Editing a minibinder against a GAF domain-containing protein

The target is a GAF domain-containing protein from Gammaproteobacteria: MPFKQLANHQQDLTAELNAIAQQFGLHSLLIMESTPETMIVFAANQQPIYNAGDAGPKSVQPGCHELYCERVVDTQSPLLVADAAADEEWRGNEDLVKFGLGVYYGLPIMHRGEAIGTVCALNDKAFDFAEGEPSAIERLNQLKLRIEQLL

The starting minibinder, our first parent sequence, is: GRPPTPEEKEALKKLEEYLKQAKELREKAKAGEFTLKDFLKLMHIEHEVYRLARRYPYVGKAPREEFDEIAREITIEWTKMQ

In silico complex, binder last:
Amino acid sequence: MPFKQLANHQQDLTAELNAIAQQFGLHSLLIMESTPETMIVFAANQQPIYNAGDAGPKSVQPGCHELYCERVVDTQSPLLVADAAADEEWRGNEDLVKFGLGVYYGLPIMHRGEAIGTVCALNDKAFDFAEGEPSAIERLNQLKLRIEQLL
Amino acid sequence: GRPPTPEEKEALKKLEEYLKQAKELREKAKAGEFTLKDFLKLMHIEHEVYRLARRYPYVGKAPREEFDEIAREITIEWTKMQ
């Protein structure tokens, strides 16, 4: 139940997601909870696609495509997709196909050696996550650490 | 077992090269010399290793597992320094 431990921080974390989105001009900033069969939006910046509480099935269900955040949880490693439309493995991704979100950077939230969720950004336009001081990569890495310190 | 195809031999060769690069990156991280450019390189080779593992699931299982462990170690250490 590690995400119950975060519930008291949801408003502060949402404010930080909004601040990061505004700072970098990124479409979506999400904190996702991972369960065995689903990915659940724990917190999201203000944008029209994802709302806290939204849930989607993982690809362990028949006919479901692998999600970006599912990959992060399964590998317990960061994922950077600079252009899903140009990537054979991501071209059919539903976030890209349905919403045009073909740009992704995500990090696992680790608790007691397990990836229990992700912190991530999605964008509908090309975006250089490494440019700037701090870069969006560095900023999201810092947010991951902050979340893990609250667990 | 059957002999590996030329494609499987090339995949193993690539995987061993990526493992070598990961070990070099780990040494940079231990020395406190790991940069954002190194992180981008790590993410690139991690993606390529993942593609090899999906394409050739029975090729190089041990070096793939070693690569994944090293990449995770690097990411944990570098993220803590941010």

All structures and binding effects described here are computed predictions, not measurements.

Does a binder mutant with F39→L, E46→R, R72→F and Q82→K raise, lower or preserve binding? It lowers predicted binding. In the parent sequence, F39 rests against target P78, Y105 and I137, while E46, R72 and Q82 hydrogen-bond with target S77, Q76 and Q142, respectively. The mutant cannot be placed reliably on the target, so its contacts are unknown.

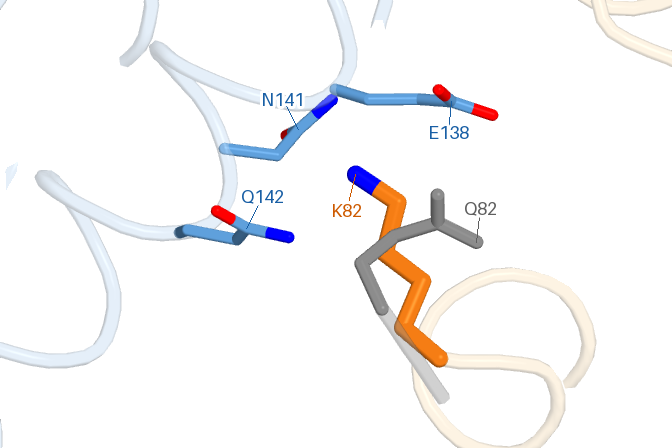
Q82→K near target E138, N141 and Q142, with the old side chain gray, the new one orange and target residues blue. Throughout, dashed lines are the polar contacts of just the one model drawn; the description keeps to bonds found in a majority of the models.

Do L36→Q and M43→R help or hurt? They hurt, by prediction. Binder L36 ordinarily lies against target A130 and I137, and binder M43 against target P78, L80 and Y105. No dependable complex emerges for the mutant, plausibly because polar and charged groups are costly to bury on this largely nonpolar surface.

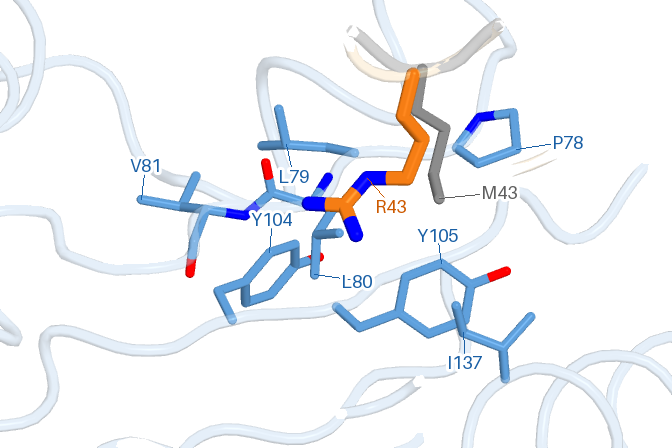
M43→R, overlaid on the parent's pose, near target P78, L80 and Y105.

Compared with the parent sequence, does the M43→F, W78→N mutant have improved binding? No, predicted binding declines, and the binder's placement becomes uncertain. Phenylalanine is nonpolar, but its rigid ring may fit target P78 and L80 less well than flexible methionine. Binder W78 only grazes target I137 and N141, though its replacement could also contribute.

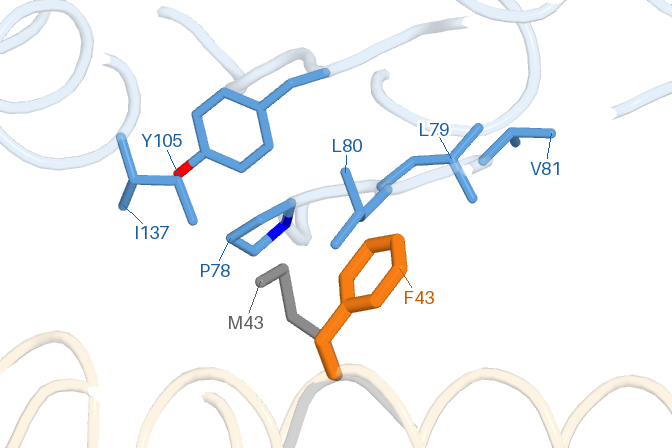
M43→F, overlaid on the parent's pose, near target P78, L80 and Y105.

Do R72→L, W78→H, T79→M and K80→M reduce the binder's affinity? Yes, they reduce its predicted affinity. All lie in the binder's third helix, where R72 hydrogen-bonds to target Q76 and T79 sits against target N141, K144 and L145. Leucine cannot form a side-chain hydrogen bond, but without a trustworthy mutant complex the cause stays open.

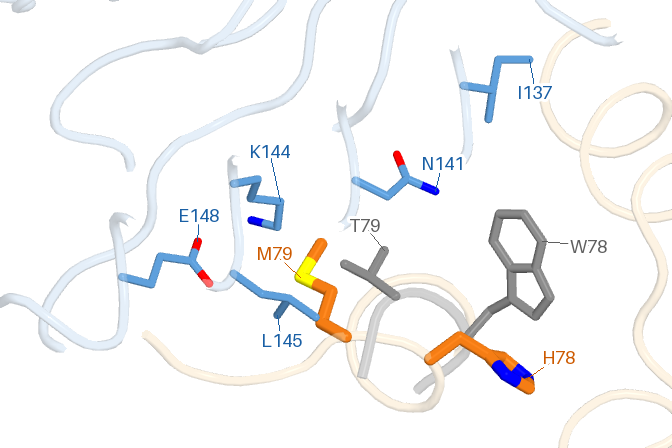
T79→M and W78→H, overlaid on the parent's pose, near target I137, N141, K144 and L145.

What is your best estimate: do F39→V, E46→D, Y50→H and R54→S strengthen, weaken or preserve binding? They weaken it, by the computed estimate. Binder Y50 normally leans on target R71 and T75, and binder R54 forms salt bridges with target E66 and E89. Every edit shortens a side chain in the second helix, perhaps putting its partners out of reach, although the mutant's position is unresolved.

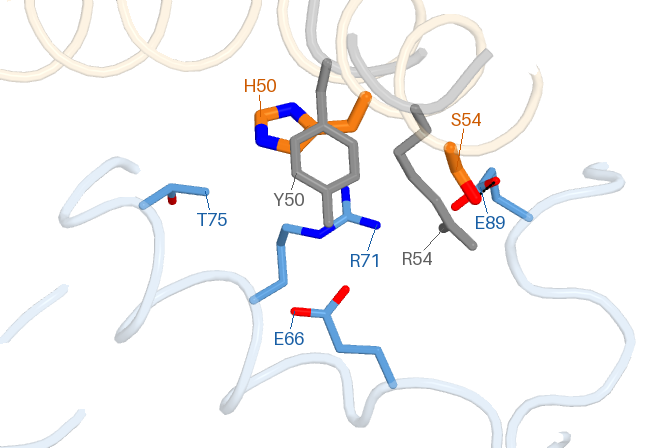
Y50→H and R54→S near target E66, R71, T75 and E89.

What's the binding verdict on R55→K with T75→M? Favorable: much stronger predicted binding. Binder position 55 makes no lasting target contact before or after. At position 75, in the third helix, threonine and methionine both touch target P78, but the longer, nonpolar methionine may cover the proline ring better. That is an inference, since neither edit is tried alone. The gain comes even though binder M43 leaves target Y105 and binder E46 and R72 lose their hydrogen bonds. This mutant becomes the parent sequence.

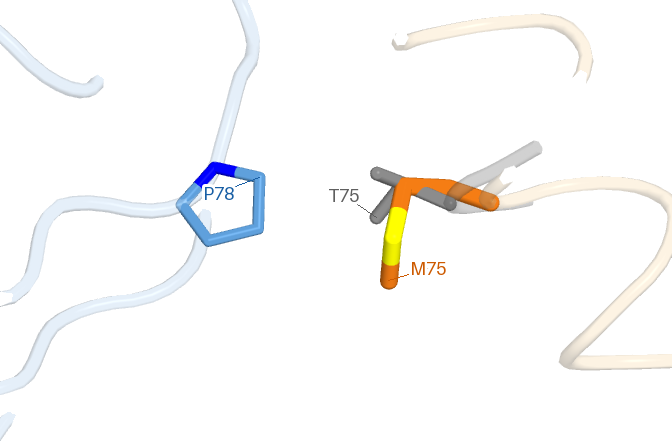
T75→M beside target P78.

Indicate whether L36→Y with Y50→I raises, lowers or preserves binding. It greatly lowers predicted binding, leaving no reliable bound arrangement. Tyrosine may be too bulky where leucine meets target A130 and I137, while isoleucine lacks the broad ring that binder Y50 offers target R71 and T75.

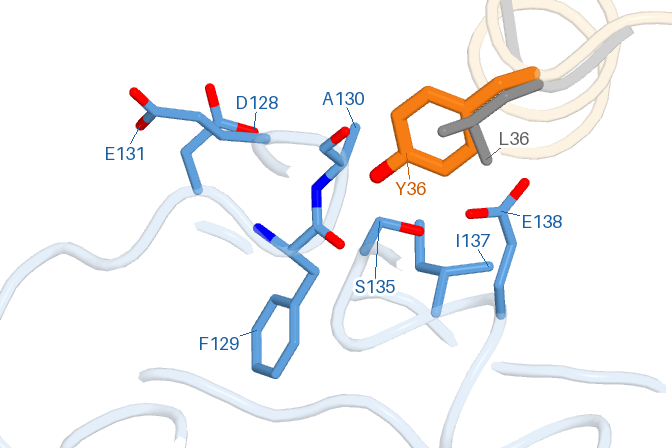
L36→Y, overlaid on the parent's pose, near target A130, S135 and I137.

Do M43→R and R54→M help or hurt? They hurt badly in the prediction, which settles on no clear complex. The first edit would bring a charge against nonpolar target P78 and L80, and the second removes the charge that pairs with target E66 and E89. Either mismatch could account for the decline.

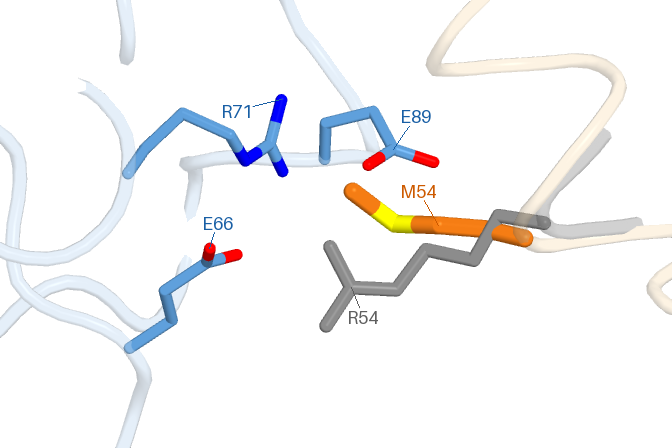
R54→M, overlaid on the parent's pose, near target E66, R71 and E89.

Does the mutant with L36→I, F39→Y, R54→Y and R72→K bind better than the parent sequence? No, modelled binding declines. Binder I36 keeps target I137 but loses A130, and binder Y54 trades salt bridges for packing against target E88 and E89. Binder Y39 adds a hydrogen bond to target Y105, and K72 gains a backbone hydrogen bond with target S77, but these apparently do not compensate.

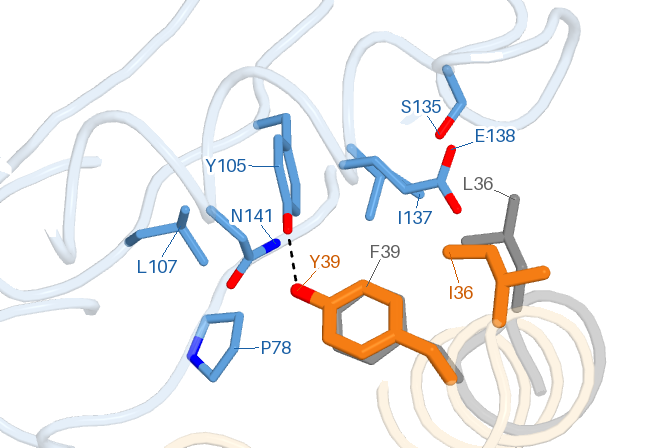
F39→Y and L36→I near target P78, Y105 and I137.

Do L36→M and F39→Y reduce affinity? Yes, predicted affinity falls sharply. Binder M36 retains target A130 and I137 and also reaches E138. Binder Y39 again hydrogen-bonds to target Y105, but now loses P78. Elsewhere, binder M75 comes off target P78 and binder T79 off target L145, suggesting that the new contacts cost more valuable packing.

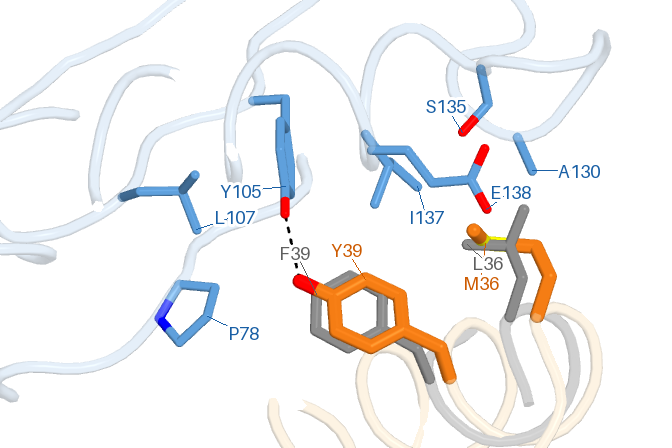
F39→Y and L36→M near target P78, Y105, A130 and I137.

Would you estimate that Y50→N and R51→Q strengthen, weaken or preserve binding? They weaken it greatly, by prediction. Where tyrosine lies against target R71 and T75, the smaller asparagine merely brushes target R71 and E89. Binder position 51 makes only marginal contact either way, so the missing ring is the likelier cause. Binder R54 also loses its salt bridge to target E89.

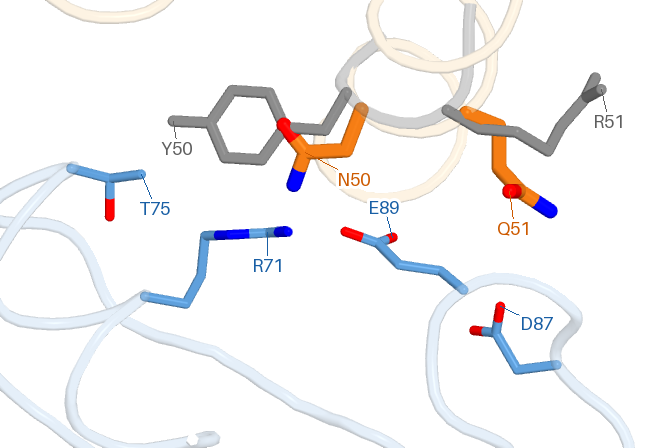
Y50→N and R51→Q near target R71, T75, D87 and E89.

What's the verdict on E46→Q with A71→M? Favorable: stronger predicted binding. Both original residues only skim the target. Now binder Q46 hydrogen-bonds to the backbone of target P78, and binder M71 rests against the same proline. Glutamine can donate a hydrogen bond where charged glutamate cannot, and methionine reaches farther than alanine, so either may contribute. Both edits enter the parent sequence.

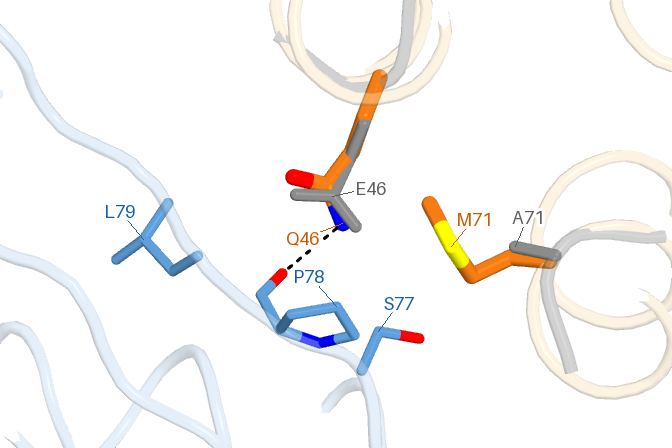
E46→Q and A71→M near target S77, P78 and L79.

Indicate whether F39→R with R54→M raises, lowers or preserves binding. It lowers predicted binding by a wide margin, and the mutant's contacts cannot be assigned. Arginine would put a charge where binder F39 meets target P78, Y105 and I137, while methionine cannot make the salt bridges to target E66 and E89.

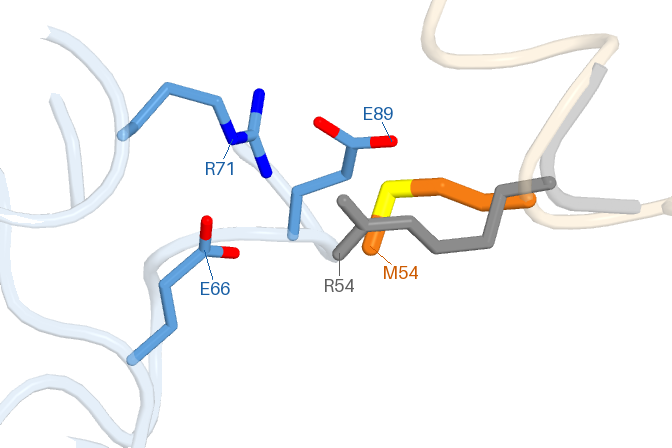
R54→M, overlaid on the parent's pose, near target E66, R71 and E89.

Do R54→E and W78→Q help or hurt? They hurt predicted binding severely. The salt bridges of binder R54 give way to a negative charge near target E89, which probably repels it. Binder Q78 also lacks tryptophan's light contact with target I137 and N141, and binder H47 no longer packs against target D87.

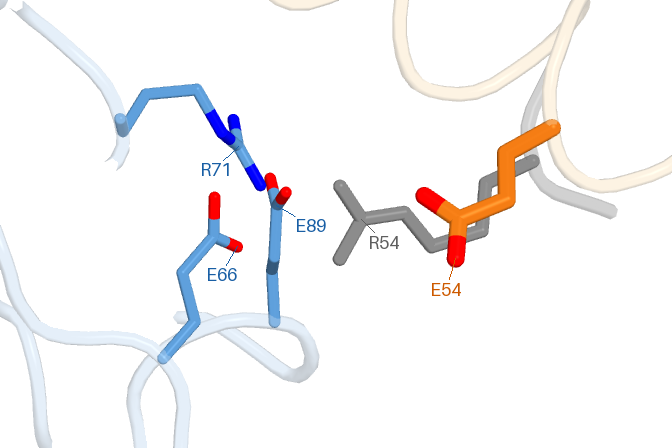
R54→E near target E66, R71 and E89.

Compared with the parent sequence, is binding improved by L36→V, W78→H, T79→W and Q82→N? No, it is predicted to decline. Binder V36 keeps target A130 and I137, but binder W79 loses target L145, and H78 and N82 make no persistent contact. Binder M43 and M81 gain target L79 and N141, respectively, while binder H47, R54 and M75 lose their interactions with target D87, E66 and P78. Such scattered changes suggest a shift of the whole binder.

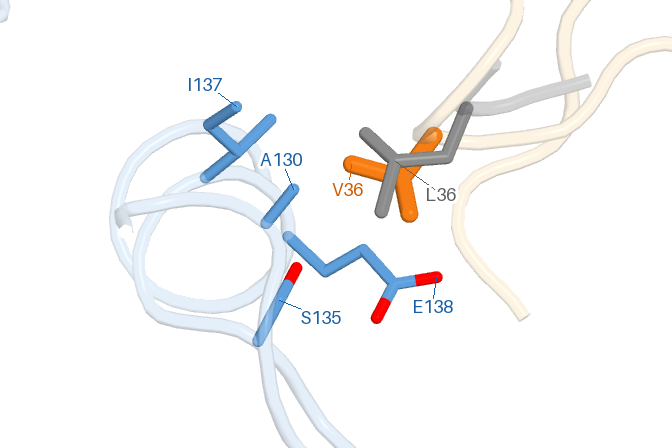
L36→V near target A130, S135, I137 and E138.

Do P3→E, R51→K, R64→K and T79→D reduce affinity? No, they raise predicted affinity, and all are kept. Binder E3 and K51 have no stable target partner, K64 just reaches target T75, and D79 touches target L145 as threonine does. These contacts do not explain the gain, which may be indirect. Binder R72 now hydrogen-bonds to the backbone of target T75 and lies against Q76. Binder R54 packs against target E89, giving up its salt bridge to target E66 but escaping the like charge of target R71.

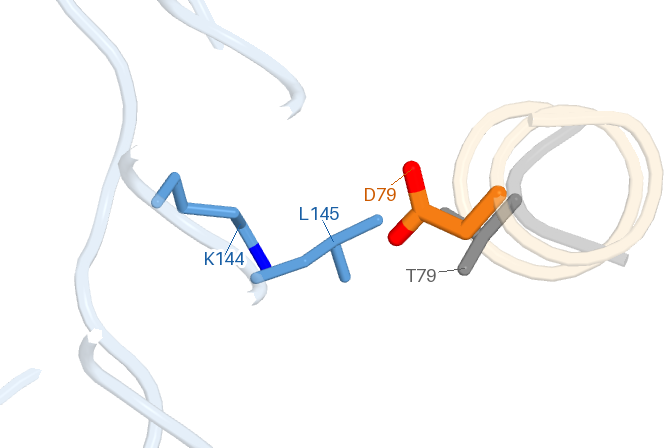
T79→D near target K144 and L145.

This mutant is the best design overall, with a confidently modelled interface and far better predicted binding than the start. It carries P3→E, E46→Q, R51→K, R55→K, R64→K, A71→M, T75→M and T79→D: GREPTPEEKEALKKLEEYLKQAKELREKAKAGEFTLKDFLKLMHIQHEVYKLARKYPYVGKAPKEEFDEIMREIMIEWDKMQ

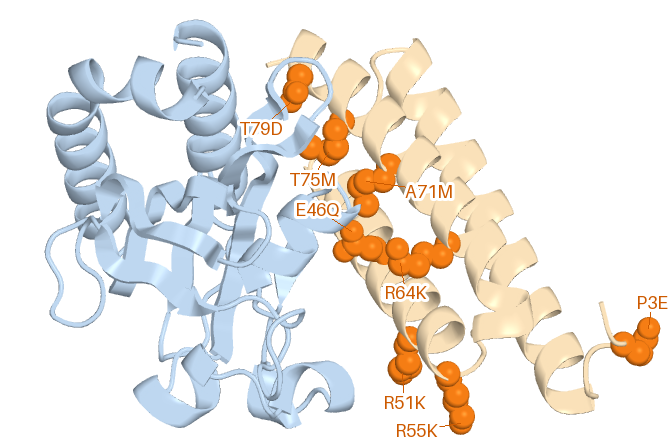
The final complex, with the target pale blue, the binder pale orange and side chains that differ from the start as orange spheres.

The predictions favor a binder that surrounds target P78 with nonpolar side chains, here F39, M43, M71 and M75, and offers its backbone a hydrogen bond from Q46. Binder L36 and L40 extend that cover toward target A130. On the more polar side, they favor an aromatic Y50 against target R71 and T75 and a positive R54 beside target E89, with binder H47 and R72 adding hydrogen bonds. Near target L145, a small polar or acidic residue is accepted at binder position 79.

The predictions disfavor mutants that put arginine at binder position 39 or 43, replace L36 or F39 even with similar residues, shrink Y50, or remove or reverse the charge of R54. Because every mutant combines edits, these preferences are inferred, but together they suggest keeping the nonpolar packing intact before adding hydrogen bonds.